Mutations in a nanobody against uroporphyrinogen-III C-methyltransferase

The target is a Vibrionaceae uroporphyrinogen-III C-methyltransferase, or a portion of it. The site comprises strands, adjoining loops and a helical patch.

Target sequence: MTNHTSLNSGFVSLVGAGPGDPDLLTVKGHRVIQQADVVVYDRLVSAEILALANENAEMVYVGKKLDYHCVPQDQINQILVDKAQAGKRVVRL

Starting nanobody: QVQLVESGGGLVQAGDSLTLSCAASGRTSDINAMGWFRQHPGKEREFVASILWSVGFPYYADSVKGRFTISRDDVKNMVYLQMNSLKPEDTAVYYCAATDASTYRPRRETFDYWGQGTQVTVSS

Modelled complex:
């Protein structure tokens, strides 16, 4: 679900991309992903959703690496804050 | 540490196809992305293709889109580059590259581990 109405420098947007079908995104969700400087994602995000991102966007994976631990939510939140404080338009999928 | 070994290079004719393979070993569970770069004589390595490991999402340089396909086998820790419709300008040493960094950009600087390279020569 989308928490922001615009994409400007230094923002974090939360976009629900769980089902993986881009046709289930709102028009705003589509735009948020396309304009993001930083995309934070896990392995549940479909290739079709990832394809909406800018080719030059920084892609930050926060899912499991060892089938044992995801990045803890507080660390994910810190990544989002750090990127936004650096002036980045950040989307959390 | 991750070690990378390329194979599949060779001499082919323009219009031919060729598949490159890269085997990763070592701490492969930490790999976040793998890719291919190439180096023409006297030039710096340039990006060809890459794949986000966990999701299998590919990136391609404009010069190879529609002709090259990157894929991976995350059980065998292999990445492949299927090169179709080869042109003489594709002649280069092709390098496999990998990163364990959580942040990815489709740039040479993202990649910390490199293979030895394999020569691809496309004759006209």
């Amino acid at each position: 679900m989308t928490n922001h109405t615009s994409l400007n420098s230094g923002f974090v947007s939360l976009v629900g991309a769980g089902p993986g079908d881009p046709d289930l995104l709102t028009v705003k969700g589509h735009r948020v992903i396309q304009q993001a400087d930083v995309v934070v994602y896990d392995r549940l995000v479909s290739a079709e959703i990832l394809a909406l991102a800018n080719e030059n966007a920084e892609m930050v994976y926060v899912g499991k690496k060892l089938d044992y631990h995801c990045v803890p939510q507080d660390q994910i939140n810190q990544i989002l804050v750090d990127k936004a404080q650096a002036g980045k338009r950040v989307v959390r999928l | 540490q991750v070690q990378l070994v390329e194979s599949g290079g060779g001499l082919v004719q323009a219009g031919d196809s060729l598949t490159l393979s890269c085997a990763a070993s070592g701490r492969t569970s930490d790999i976040n992305a793998m890719g291919w770069f190439r180096q023409h004589p006297g030039k710096e390595r340039e990006f060809v293709a890459s794949i986000l490991w966990s999701v299998g999402f590919p990136y391609y340089a404009d010069s190879v889109k529609g002709r090259f396909t990157i894929s991976r086998d995350d059980v065998k820790n292999m990445v492949y580059l299927q090169m179709n419709s080869l042109k003489p300008e594709d002649t280069a040493v092709y390098y496999c590259a990998a990163t364990d960094a959580s942040t990815y950009r489709p740039r040479r600087e993202t990649f910390d581990y490199w293979g030895q390279g394999t020569q691809v020569t496309v004759s006209s």

Numbering is sequential along each chain. All structures and effects on binding are computational predictions, not measurements.

Initially, the binder's CDR3 pairs backbone to backbone with target strand residues Met59 and Tyr61, while CDR2 rests against target Tyr41 and the helix bearing Ala47, Leu50 and Ala51. Every mutation is in the binder, and each mutant is built from, and compared with, the best design so far.

(1) The binder with Ser102→His and Arg105→Asp in CDR3 is expected to bind far less avidly than the starting design. Ser102 originally makes a backbone hydrogen bond to target Tyr61, and Arg105 a salt bridge to target Glu58. The mutant has no reliable placement, perhaps because aspartate repels that glutamate.

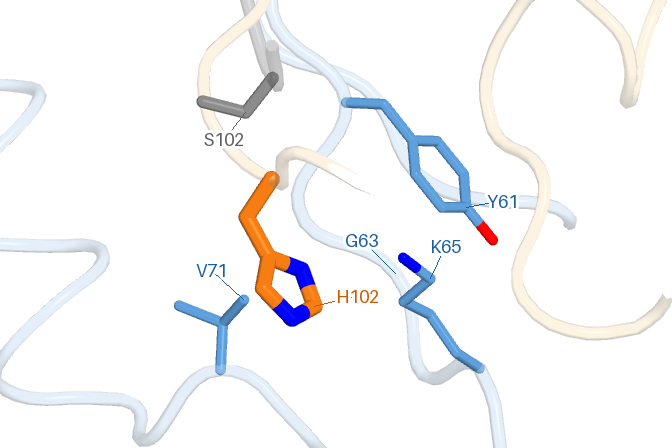
Ser102→His near target Tyr61, Gly63, Lys65 and Val71, with the old side chain gray, the new orange and target residues blue. Throughout, dashed lines are the polar contacts of just the one model drawn; a bond that most other predictions lack is treated as absent in the text.

(2) In the model, Asp100→Leu and Tyr104→Met in CDR3 make the binder less sticky toward the target. Tyr104 lies against target Met59 and hydrogen-bonds to its backbone; methionine only grazes it, a plausible source of the loss. Position 100 gives up a marginal contact with target Lys65, and binder Val55 trades target Leu50 for Tyr61.

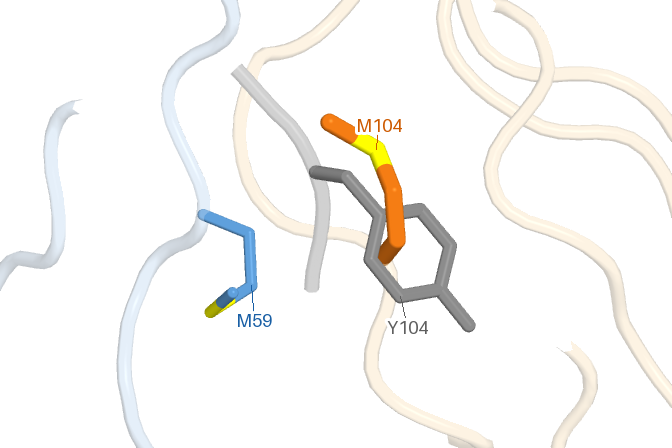
Tyr104→Met beside target Met59.

(3) The CDR3 mutant Ser102→Ile, Pro106→Lys is predicted to be the stronger binder and becomes the best design so far. Isoleucine keeps the backbone bond to target Tyr61 and adds nonpolar packing against target Val60. Lysine turns a glancing contact with target Glu55 into a salt bridge, and binder Tyr59 also settles against that glutamate. Either mutation could contribute.

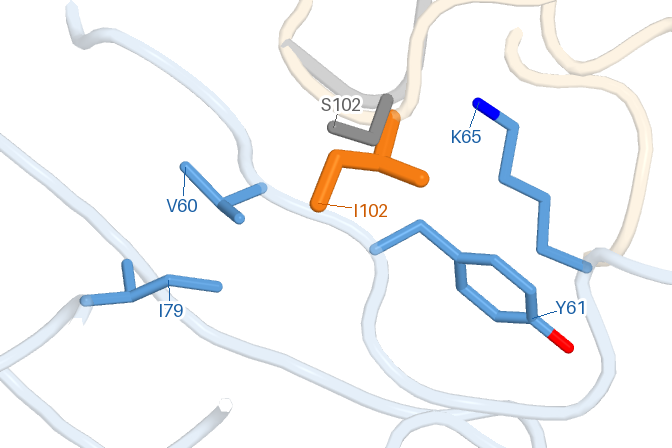
Ser102→Ile among target Val60, Tyr61, Lys65 and Ile79.

(4) For Tyr104→Phe with Asp112→Val, both in CDR3, predicted affinity is lower. Phenylalanine retains the packing and backbone bond with target Met59, and position 112 has no stable target contact in either form. The contacts leave this loss unexplained.

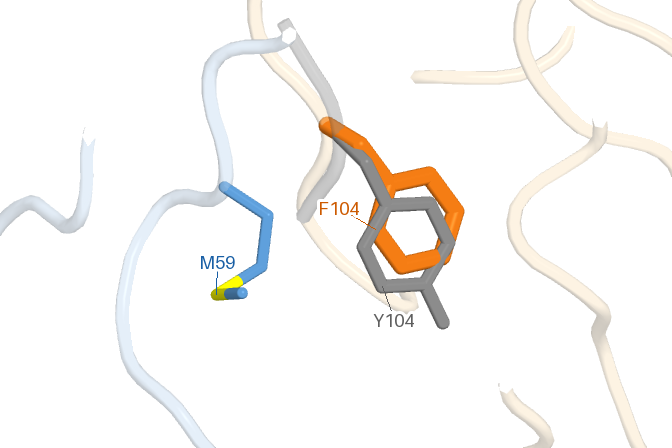
Tyr104→Phe beside target Met59.

(5) With Ser54→Val in CDR2 and Thr103→Ser in CDR3, the binder is expected to bind more avidly, and both mutations are carried forward. Valine extends the packing at position 54 from target Tyr61 to Arg43 as well. Serine gives up threonine's contact with target Val60 but stays against target Glu58 and now hydrogen-bonds to it. Binder Asp30 also gains a backbone hydrogen bond with target Lys65.

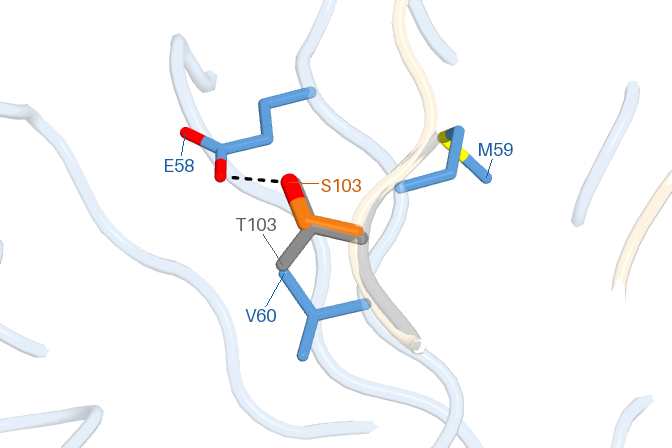
Thr103→Ser alongside target Glu58, Met59 and Val60.

(6) Ser29→Ala and Ile31→Val in CDR1 leave the modelled binder about as sticky as before and are not retained. Ser29 only brushes target Lys65 and Asp67, alanine brushes just the lysine, and neither residue at position 31 engages the target steadily. These side chains appear peripheral.

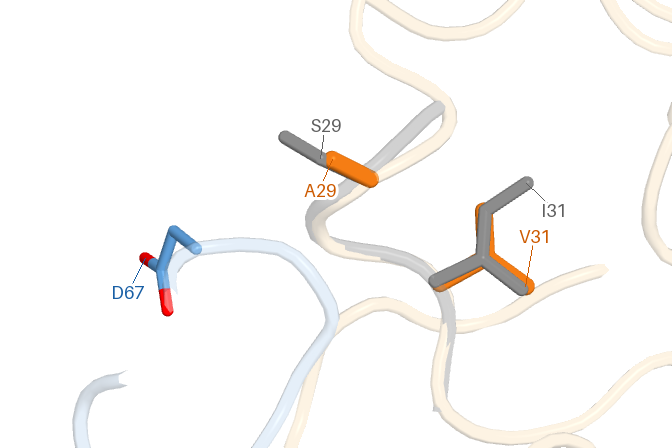
Ser29→Ala and Ile31→Val near target Asp67.

(7) The mutant carrying Tyr59→Phe in CDR2 and Arg105→Ile in CDR3 is predicted to be much the weaker binder. The original residues contact target Glu55 and Glu58 respectively, and the mutant cannot be placed with confidence. Removing a hydroxyl and a positive charge probably suits this acidic stretch poorly.

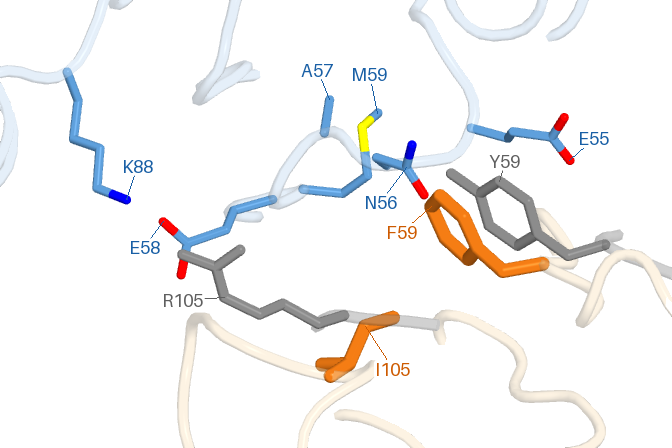
Tyr59→Phe and Arg105→Ile along the target segment from Glu55 to Met59, with target Lys88.

(8) For Leu52→Phe in CDR2 with Tyr104→Trp in CDR3, computed affinity is far lower. Both original side chains pack against target Met59, so enlarging them together may overcrowd it, although no dependable complex emerges to show this.

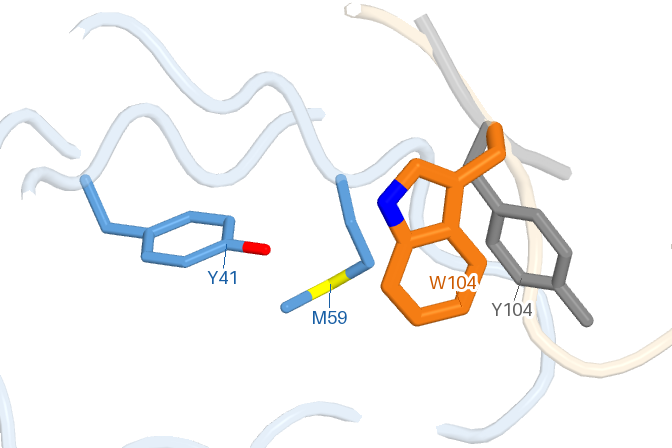
Tyr104→Trp near target Tyr41 and Met59.

(9) The binder with Val54→Ile and Phe57→Leu in CDR2 is expected to bind about as avidly as the best design so far, which stands. Isoleucine meets target Arg43 and Tyr61 as valine does. Leucine loses target Ala47 but keeps Leu50 and Ala51, and binder Ser29 gains a hydrogen bond to target Asp67. Similar hydrophobic residues seem acceptable here.

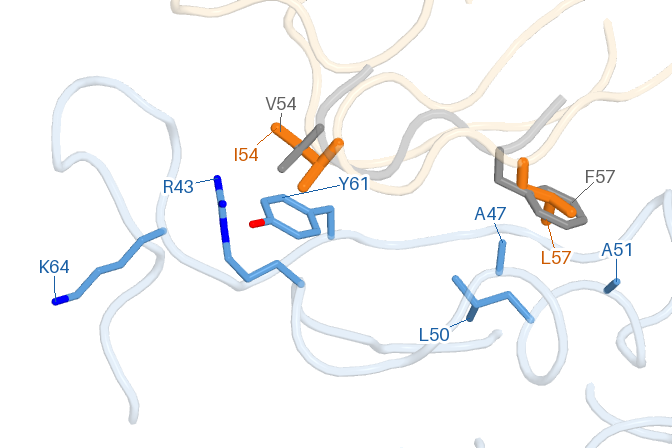
Val54→Ile and Phe57→Leu with target Arg43, Ala47, Leu50, Ala51 and Tyr61.

(10) Ile31→Arg in CDR1 and Ser103→Asp in CDR3 render the binder far less sticky in the prediction. Position 31 still lacks a lasting target contact. Aspartate replaces serine's hydrogen bond to target Glu58 with an encounter between negative charges. A new salt bridge to target Lys83 and packing of binder Ser29 against target Asp67 apparently cannot compensate.

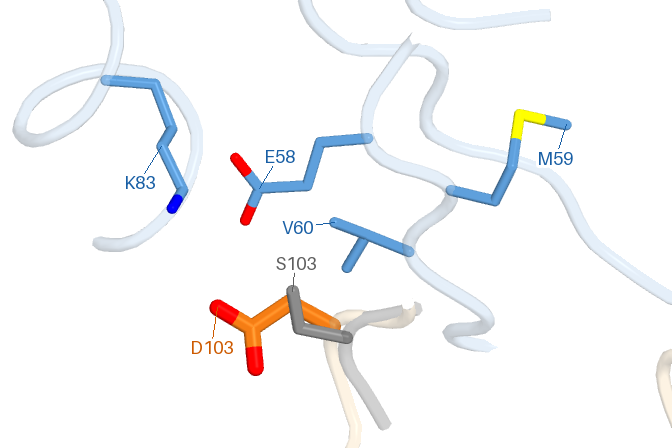
Ser103→Asp with target Glu58, Met59, Val60 and Lys83.

(11) The CDR2 mutant Val55→Met, Phe57→His is modelled as the weaker binder. Methionine keeps target Leu50 but exchanges Tyr41 for Ser46 and Ala47. Histidine holds only target Ala51, losing Ala47 and Leu50, and its polar ring is probably a poor match for this nonpolar helix face.

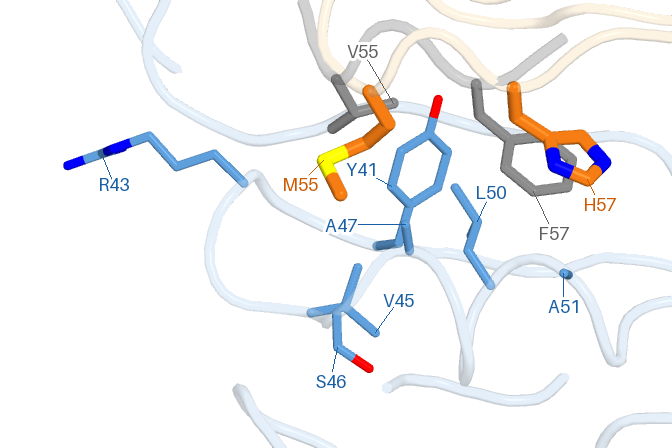
Val55→Met and Phe57→His near target Tyr41, Ser46, Ala47, Leu50 and Ala51.

(12) With Ile102→Val and Arg105→Leu in CDR3, predicted affinity drops sharply, and the binder's position becomes uncertain. Valine offers less surface to target Val60, while leucine cannot form arginine's salt bridge to target Glu58. The lost charge is the more drastic chemical change, but its effect is not isolated.

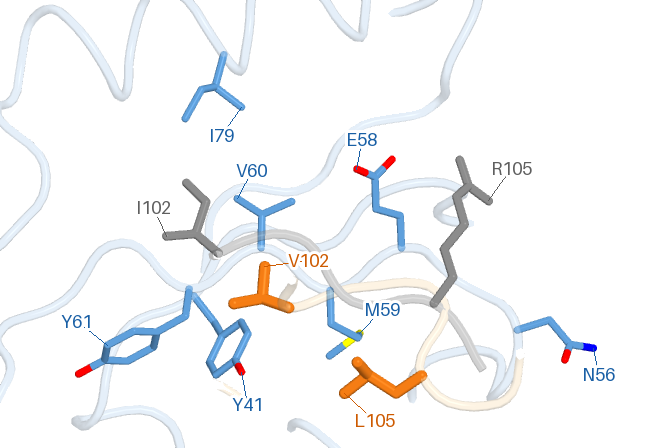
Ile102→Val and Arg105→Leu, overlaid on the earlier design's pose, near target Glu58, Val60, Tyr61 and Ile79.

(13) The binder with Ser103→Arg and Tyr104→Asp in CDR3 is expected to bind far less avidly. No credible arrangement with the target is found. A long side chain replaces the small hydrogen-bond donor beside target Glu58, and a carboxylate replaces the ring against target Met59; either could disrupt the strand pairing.

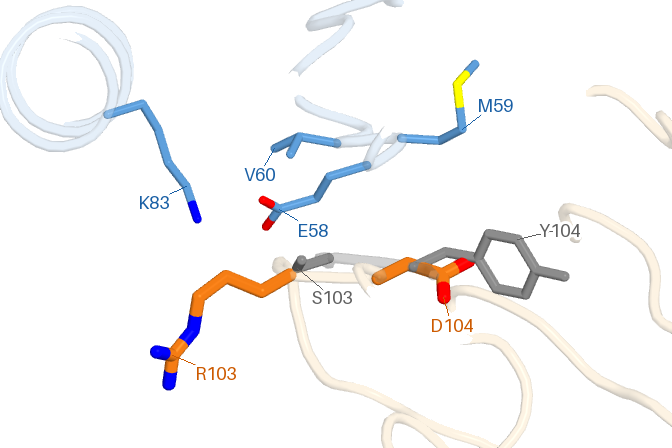
Ser103→Arg and Tyr104→Asp with target Glu58, Met59, Val60 and Lys83.

(14) In the model, Ser103→Arg and Lys106→Gly in CDR3 make the binder much less sticky, again without a settled pose. Glycine cannot maintain the salt bridge to target Glu55 and may loosen the loop. Arginine complements target Glu58 in charge but may be too bulky for serine's place.

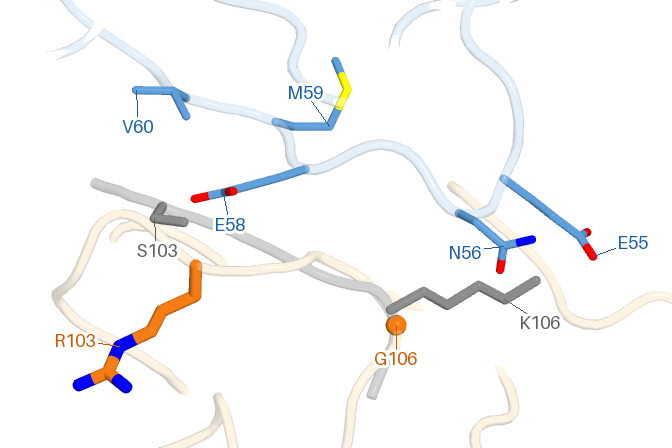
Ser103→Arg and Lys106→Gly near target Glu55, Asn56, Glu58 and Val60.

(15) The mutant with Asp30→Asn in CDR1 and Tyr59→Lys in CDR2 is predicted to be the weaker binder. Asparagine loses the backbone hydrogen bond with target Lys65, only skimming that residue and target Tyr68. Lysine trades tyrosine's packing against target Glu55 for a hydrogen bond to its backbone, without gaining a salt bridge.

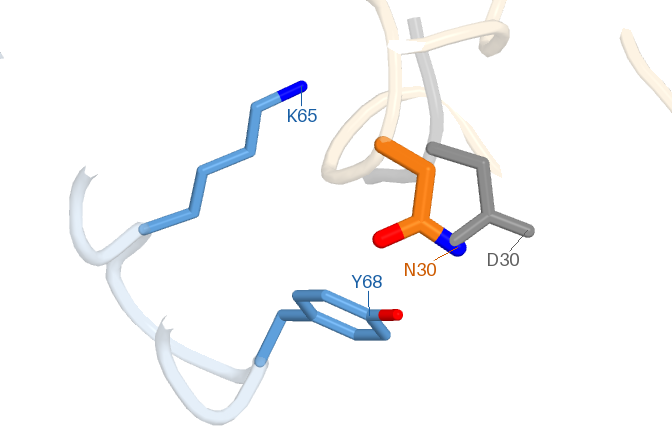
Asp30→Asn beside target Lys65 and Tyr68.

(16) For Ile102→Ser with Lys106→Pro in CDR3, computed affinity is lower. This reverses the third mutant: the backbone bond to target Tyr61 survives, but the packing against target Val60 and this loop's salt bridge to target Glu55 disappear. The reversal supports the pair's value without separating its members.

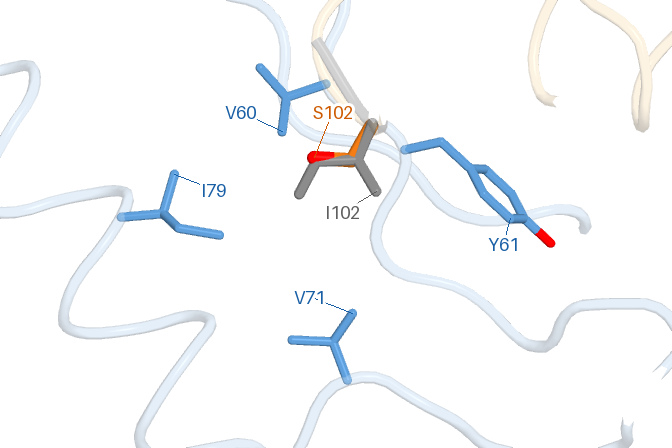
Ile102→Ser among target Val60, Tyr61, Val71 and Ile79.

(17) The binder with Tyr104→Phe and Arg105→Ser in CDR3 is expected to bind far less avidly. Phenylalanine keeps the backbone bond to target Met59 but no longer packs against it, and serine loses arginine's hold on target Glu58. Binder Leu52 gains contact with target Tyr41. The loss exceeds that of the fourth mutant, which also has Phe104, pointing toward position 105, although the other residues differ too.

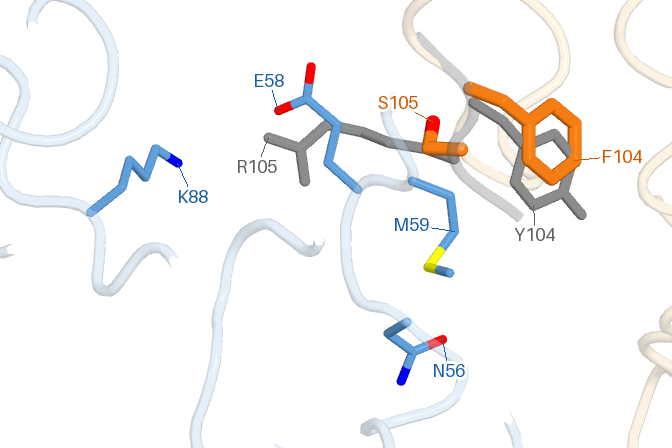
Tyr104→Phe and Arg105→Ser with target Asn56, Glu58, Met59 and Lys88.

The best design overall is the fifth mutant, which carries Ser54→Val, Ser102→Ile, Thr103→Ser and Pro106→Lys. It is predicted to bind far better than the starting nanobody, with moderate confidence in the modelled interface.

Final sequence: QVQLVESGGGLVQAGDSLTLSCAASGRTSDINAMGWFRQHPGKEREFVASILWVVGFPYYADSVKGRFTISRDDVKNMVYLQMNSLKPEDTAVYYCAATDAISYRKRRETFDYWGQGTQVTVSS

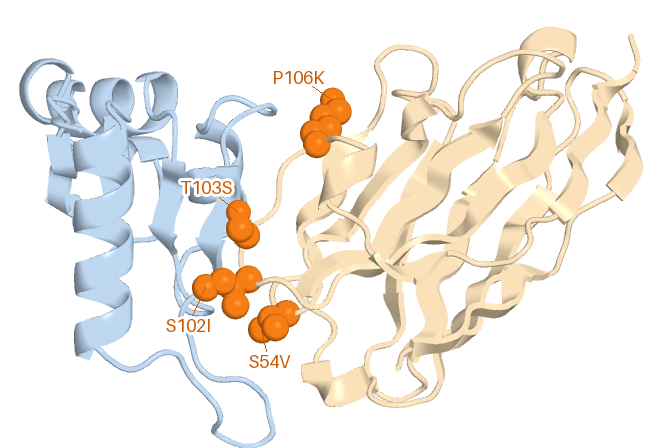
The final complex, with the target pale blue, the binder pale orange and side chains that differ from the start as orange spheres.

Because the mutations come in pairs, preferences at single positions are inferences. The predictions favor a CDR3 that pairs with the target strand through binder positions 102 and 104, with isoleucine at 102 against target Val60 and tyrosine at 104 against target Met59. They favor a small hydroxyl residue at 103 and arginine at 105 for target Glu58, and lysine at 106 for target Glu55. Every mutant lacking Arg105 is predicted to bind far worse, even though this arginine lies near the like charge of target Lys88.

In CDR2, the predictions favor moderately sized hydrophobic residues: leucine at 52 for target Met59, valine or isoleucine at 54 for target Arg43 and Tyr61, valine at 55 for target Tyr41 and Leu50, and phenylalanine or leucine at 57 for the helix. Binder Tyr59 and Asp30 also seem worth keeping. The changes to avoid are replacing Tyr104 or Arg105, placing acidic residues beside target Glu58, adding bulk at 103 or around target Met59, and turning a polar side chain toward the nonpolar helix face.